User: A tyrosine sits among the hydrophobic strand residues of a site on a flavin reductase family protein from Actinomycetota. How does a 63-residue minibinder meet it?
The target is: MVTADAQAPHSADGWPPPWEPVPLREPNGTGRRTLRDAMARFATGITVLTTGGECHHGMTANAFSSVSLEPPMVLCCVARSAAMHEAIMSARSFAVSVLGADQERLARYFADRGRPRGIAQFEGVGWTPGPHTGAPLLVGALAWLECALAEVYHGGDHSIFLGEVLEARCSSNQQALLFFGGGYHQVMSGGR
The starting binder is: SNLSAGERQALFVGFVRIMMEMKKRGVSEEKREAVNEKLEEGLKDDSLSAAEILEAVLELAQS

This is the structural model for those sequences.
Amino acid sequence: MVTADAQAPHSADGWPPPWEPVPLREPNGTGRRTLRDAMARFATGITVLTTGGECHHGMTANAFSSVSLEPPMVLCCVARSAAMHEAIMSARSFAVSVLGADQERLARYFADRGRPRGIAQFEGVGWTPGPHTGAPLLVGALAWLECALAEVYHGGDHSIFLGEVLEARCSSNQQALLFFGGGYHQVMSGGR
Amino acid sequence: SNLSAGERQALFVGFVRIMMEMKKRGVSEEKREAVNEKLEEGLKDDSLSAAEILEAVLELAQS
Repeated sequence: MVTADAQAPHSADGWPPPWEPVPLREPNGTGRRTLRDAMARFATGITVLTTGGECHHGMTANAFSSVSLEPPMVLCCVARSAAMHEAIMSARSFAVSVLGADQERLARYFADRGRPRGIAQFEGVGWTPGPHTGAPLLVGALAWLECALAEVYHGGDHSIFLGEVLEARCSSNQQALLFFGGGYHQVMSGGR
Repeated sequence: SNLSAGERQALFVGFVRIMMEMKKRGVSEEKREAVNEKLEEGLKDDSLSAAEILEAVLELAQS
């Protein structure tokens, strides 16, 4: 009996080695999308992306990630059909408010397609203009970032906005609002 | 593409890191655009995993 299954991942030019896919055996019909479904259960935080200047806009997003600490870079992914896409392109900057557990209503509001346009969006919302961007920084968030738009890449029906972080601040609040399974959840206060 | 939101995000982080490294090394804008086109091609192919797409992107970036 012979089995042949050796793999030798490597990078010759100093690039990180690629993740080598292991062929997955399809399970029975109930589990054939198990890997895809498992990755969809990757819980995320929730942010609100904002722009200031002539194009005040806010949009709830979870497609946000750190890219680098030096230089300090983040990315966000925005559908090309979304009003936020034009707003970021026009402002050439954006801010990020990382929402706390008690901010689910704010997350739902900035996801609602029926919300007002422009600065009127922020009436009844606690915010202060960011000193670098003028973008609204939402009161009560866990953290805030202000970003200059560094690059725009094409990612299918989304653009990938690479932002250089101009300033970041954290609050003492550490109870995050989570998005998981298509819904909002809160971190349980079960640790210290 | 047939990727979950989490798979798409991981793919895009890996892609952006490749693009940043190419720019740091002085790779031409033309080649950087070709690498972004490779990502786009991969996203249109529903048979590819995120890992397969990223591997194709990296291979082109290194060629």

Expert: That tyrosine is the target's Y153, and the binder's first helix meets it with F15, V16 and M19. The second helix lies along target residues H154 to G156. All the complexes here are computer models, and every binding outcome is a prediction drawn from them.

User: In helix 1, the binder's R17 hydrogen-bonds to the backbone of target V67. What does the mutation R17K do?

Expert: The candidate ranks about the same, so the start remains the working design. Lysine only grazes V67, while binder N36 gains packing against target H154. The arginine's hydrogen bond appears dispensable.

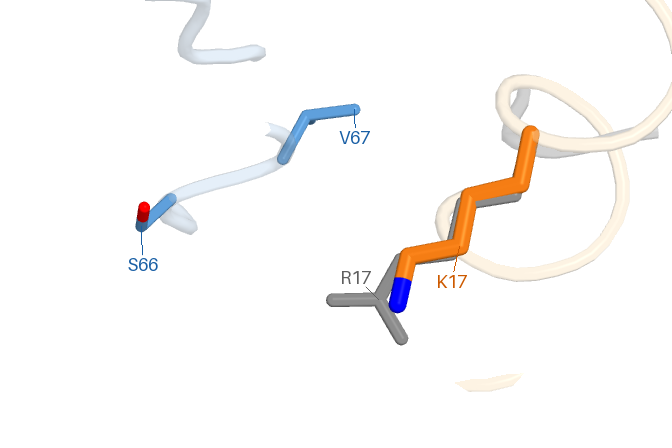
R17K beside target S66 and V67, with the old side chain gray, the new one orange and target residues blue. Each close-up shows one of several predicted models, with close polar atoms joined by dashes; some don't hold up in repeat predictions, and the text doesn't count them.

User: What about F15N+R17F? Besides that bond from R17, it affects F15, which rests against target Y153 and I160.

Expert: It is predicted to bind far more weakly, and no reliable pose emerges. A small polar asparagine probably cannot replace a ring on that hydrophobic surface, though R17F may share the blame.

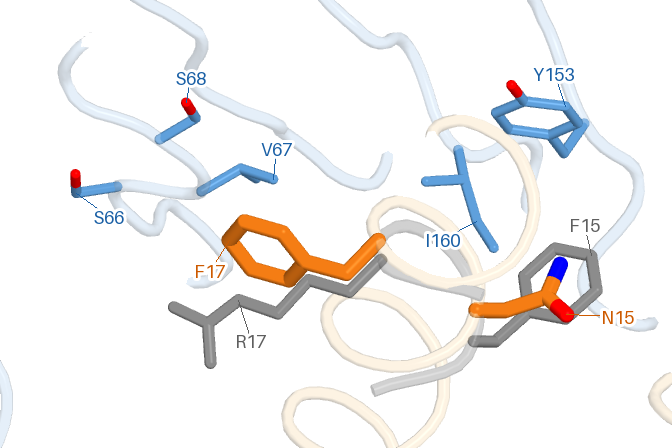
F15N+R17F laid onto the earlier pose, with target S66, V67, S68, Y153 and I160.

User: Q62, in helix 3, has no lasting contact with the target. How does Q62E fare?

Expert: The ranking is essentially unchanged, and the mutation is not kept. Glutamate also stays clear of the target, which likely explains the indifference.

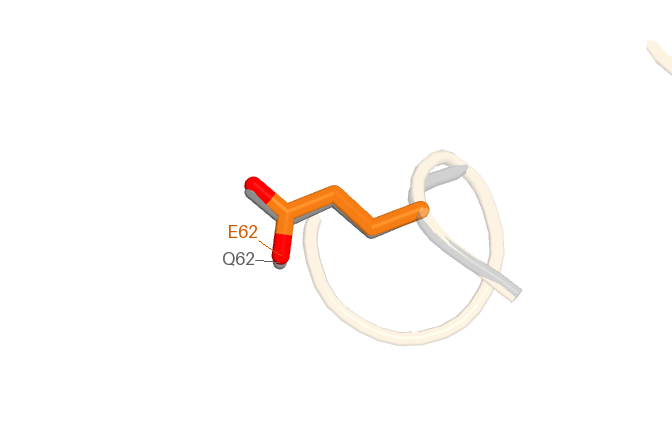
Q62E, with the old binder laid onto the new pose and no target residue close enough to draw.

User: And R8K, where the helix 1 arginine brushes target G155 and D157?

Expert: It is level by the score, so the working design stands. Lysine finds no regular partner. Binder S4 and N36 gain packing with target M39 and H154 respectively, while binder Q9 loses its packing with target A63.

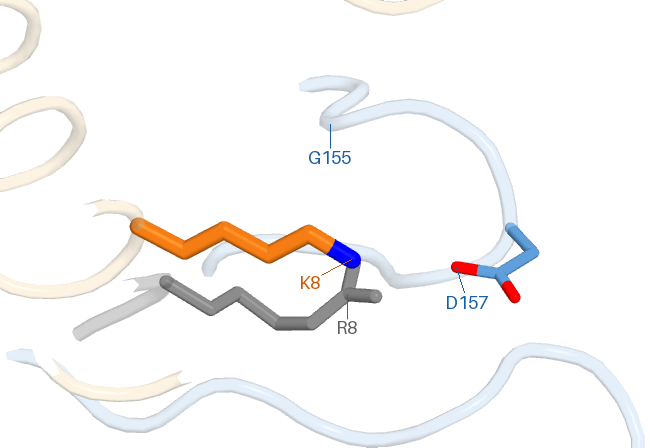
R8K near target G155 and D157.

User: V13, in helix 1, sits against target L75. What happens with V13N?

Expert: This one ranks far worse. The model cannot place the binder with confidence, plausibly because a polar amide is costly to bury against leucine.

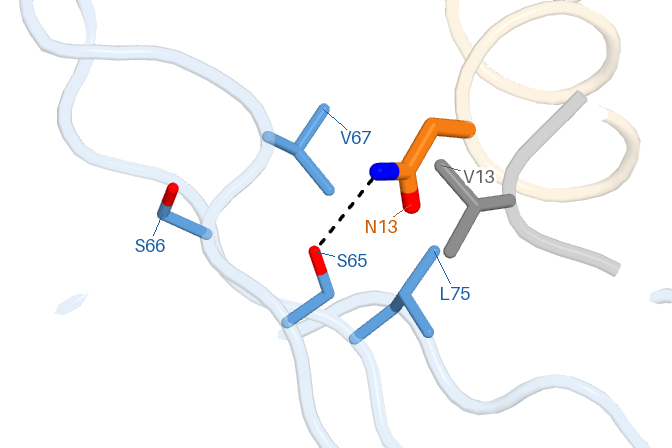
V13N with target S65, S66, V67 and L75.

User: E29K reverses a charge in helix 2, at a position with no steady target contact. What follows?

Expert: The candidate is superior by the score and becomes the working design. K29 makes no steady contact either. Binder N36 gains packing against target H154, but that also occurs in candidates that rank no better, so the contacts leave the gain unexplained.

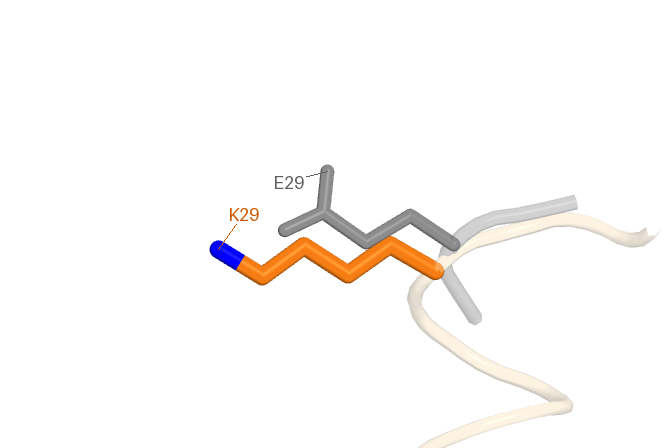
E29K, with no target residue close enough to draw.

User: How about Q9L+R17K? In helix 1, Q9 lies against target A63 and hydrogen-bonds to the F64 backbone, while R17 now only skims target T3, A4, P16 and V67.

Expert: The pair is predicted to bind more tightly, and both mutations are carried forward. The pose shifts: L9 keeps the A63 contact without the hydrogen bond, K17 grazes V67, and binder V13 regains its packing against L75. Leucine may suit this nonpolar patch better than glutamine. R17K alone makes no difference in the starting design, which points toward Q9L, but Q9L is never tested alone.

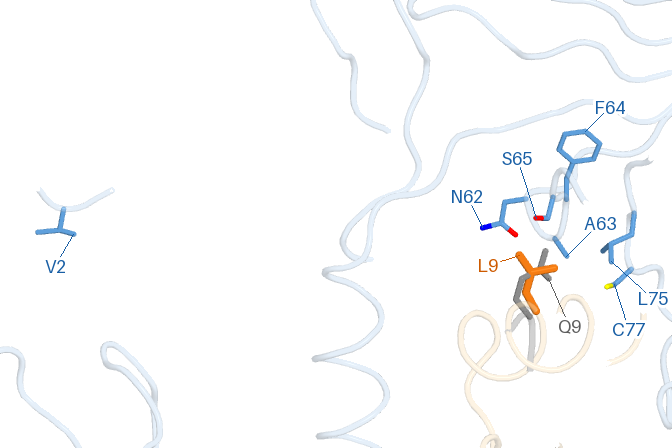
Q9L with target V2, N62, A63, F64, S65, L75 and C77.

User: G6, early in helix 1, is in faint contact with target M39. What does G6Q do?

Expert: It ranks better and joins the working design. Glutamine lies against M39 and hydrogen-bonds to the backbone of target M39 and F42. It probably helps by reaching polar groups that glycine cannot, and it also favors a helix more.

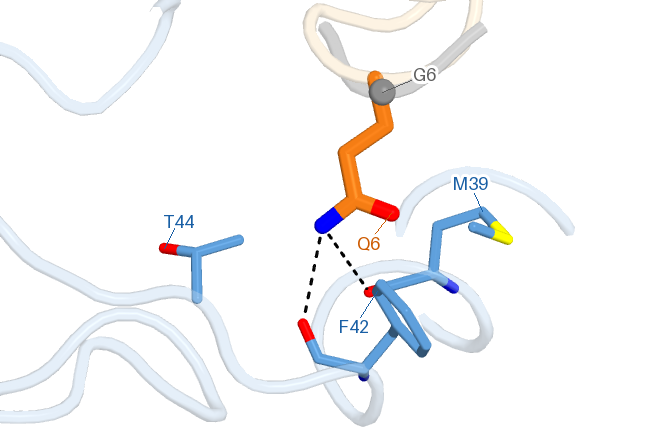
G6Q with target M39, F42 and T44.

User: V16 nestles among target V67, L75, Y153 and L162, and K17 now leans on V67. What of V16N+K17R?

Expert: Predicted binding is much weaker, with no dependable pose. Earlier designs tolerate arginine at 17, so the likelier cause is V16N, which puts an amide into a hydrophobic pocket.

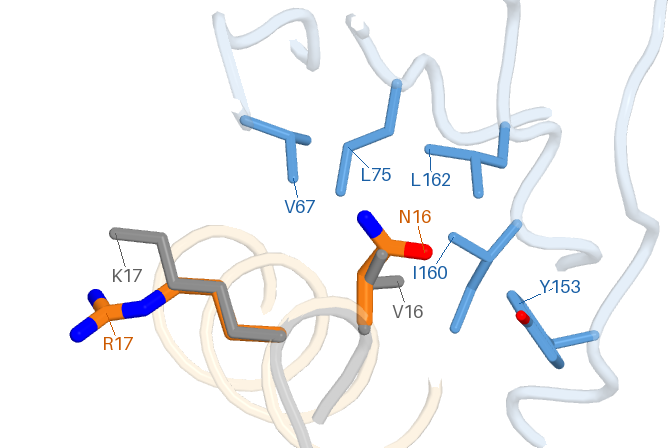
V16N+K17R laid onto the earlier pose, with target V67, L75, Y153, I160 and L162.

User: Back at V13 and its contact with target L75, how does V13S do?

Expert: It is far inferior by the score. Serine just skims target S65 and L75. Together with V13N, this suggests that the position needs valine's nonpolar bulk.

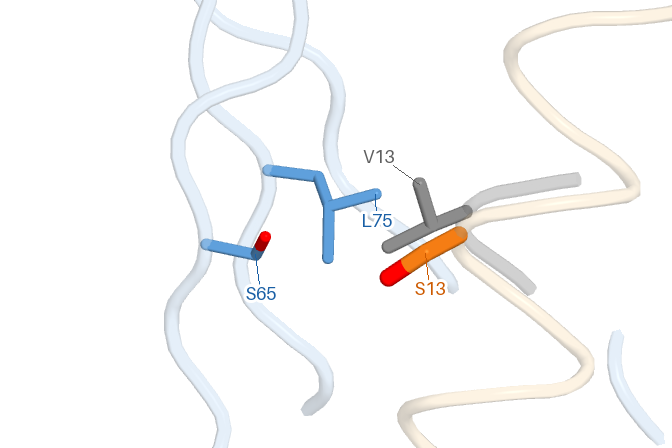
V13S with target S65 and L75.

User: L3, in the binder's opening loop, lightly touches target R32. What about L3H?

Expert: The candidate ranks worse. Histidine holds no steady target contact, though losing so light a touch hardly explains the drop.

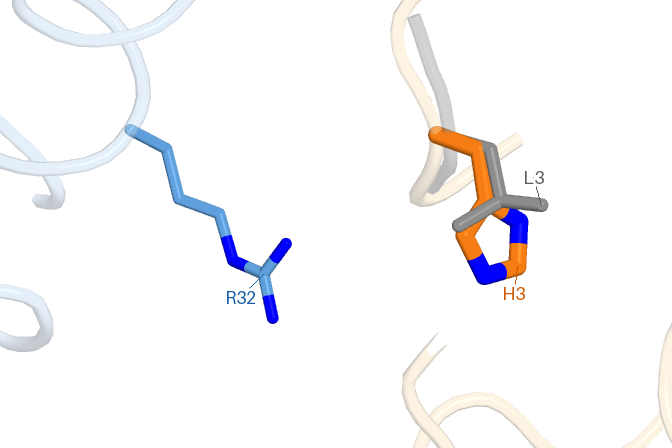
L3H near target R32.

User: Loop residue N2 lies against target R32 and makes a backbone hydrogen bond to it, while Q6 bonds to the M39 and F42 backbone. How does N2D+Q6L compare?

Expert: It is predicted to bind more weakly. D2 only brushes target R32 and R36, despite their opposite charge. L6 contacts M39 and F42, but its side chain cannot hydrogen-bond. Lost bonds at either position could be responsible.

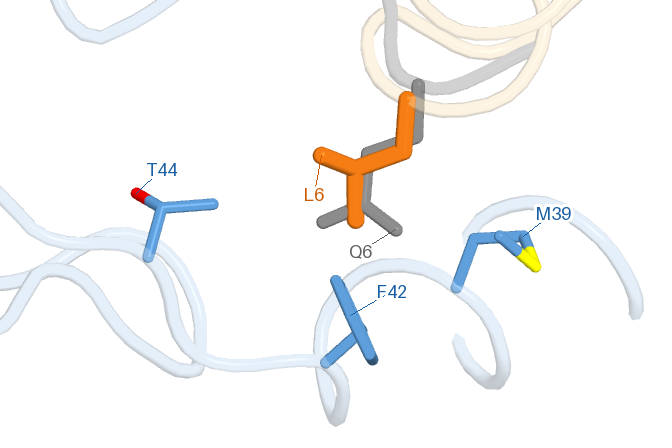
Q6L with target M39, F42 and T44.

User: V13L+F15L changes the residues facing target L75 and the Y153 and I160 pair. What is the result?

Expert: It ranks far worse, and the binder's placement becomes uncertain. Both replacements are hydrophobic, so shape seems to matter too. Leucine might crowd position 13 or cover less than the ring at 15, and this candidate cannot separate the two.

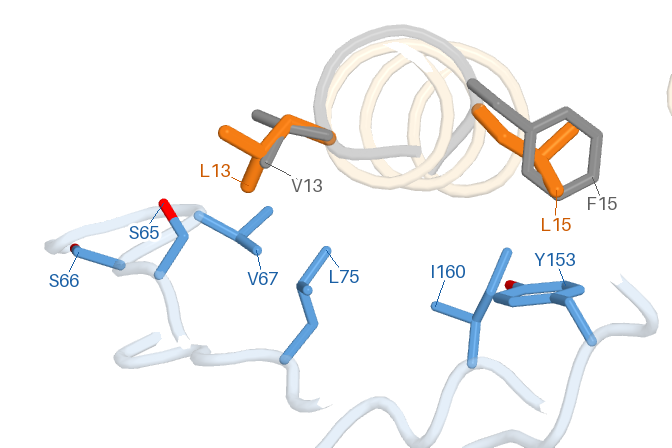
V13L+F15L laid onto the earlier pose, with target S65, S66, V67, L75, Y153 and I160.

User: In helix 2, the binder's N36 rests against target H154 and hydrogen-bonds to its backbone. And N36D?

Expert: Much weaker binding is predicted. Aspartate loses the bond and keeps only slight contact with target Y153 and H154. Asparagine can donate a hydrogen bond to a backbone carbonyl and aspartate cannot, which likely accounts for the loss.

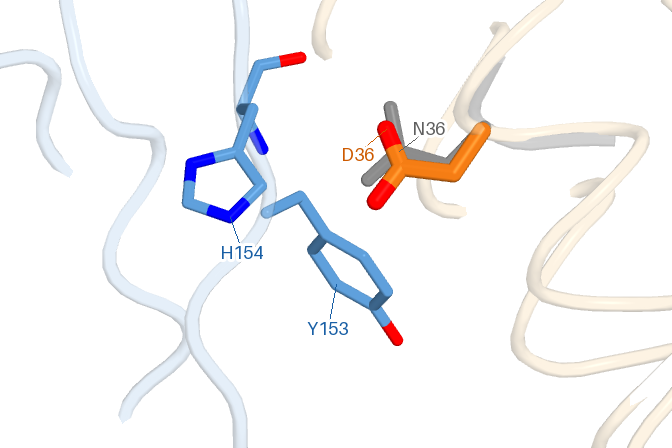
N36D with target Y153 and H154.

User: What about Q6F+E40D? Q6 has its bonds to target M39 and F42, and E40, in helix 2, contacts target H154 and bonds to the G156 backbone.

Expert: By the score, it is far inferior. F6 contacts M39 and F42 without the hydrogen bonds, and the shorter D40 keeps the G156 bond but loses the H154 packing. Either change could contribute, although both candidates that replace Q6 with a hydrophobic residue rank worse.

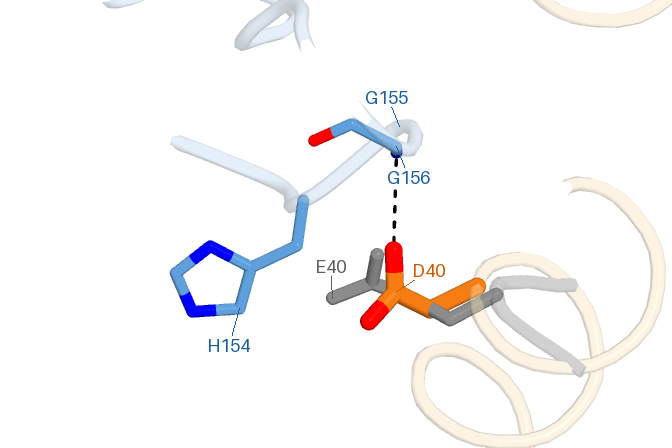
E40D with target H154, G155 and G156.

User: Which design comes out best overall?

Expert: The one carrying G6Q+Q9L+R17K+E29K. It ranks far better than the start, and its interface is modeled with confidence.
Its sequence is: SNLSAQERLALFVGFVKIMMEMKKRGVSKEKREAVNEKLEEGLKDDSLSAAEILEAVLELAQS

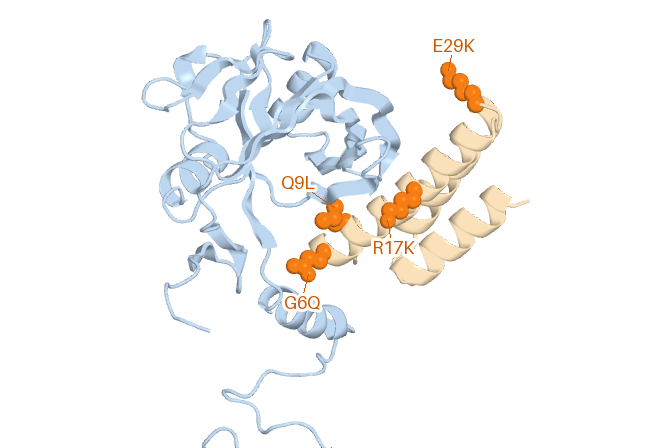
The whole final complex, with the target pale blue, the binder pale orange and side chains that differ from the start as orange spheres.

User: So what does this target want from a binder?

Expert: The predictions favor a closely fitted hydrophobic face on helix 1. Binder L9 meets target A63 and F64, V13 meets L75, F15 meets Y153 and I160, and V16 fills the pocket between V67, L75, Y153 and L162. Binder F12, M19, M20 and L43 add nonpolar contact and K23 forms a salt bridge with target E151, though none of these is varied.

Around that core, the models favor polar side chains that reach the target's backbone: Q6 to M39 and F42, N36 to H154, and E40 to G156. Binder N2 holds target R32, position 17 accepts lysine or arginine, and lysine is preferred at 29 for unclear reasons.

The predictions argue against polar residues at binder position 13, aspartate at 36 and histidine at 3. On the less certain evidence of paired mutations, they also discourage polar residues at 15 or 16, leucines at 13 and 15 together, and trading Q6's hydrogen bonds for hydrophobic bulk.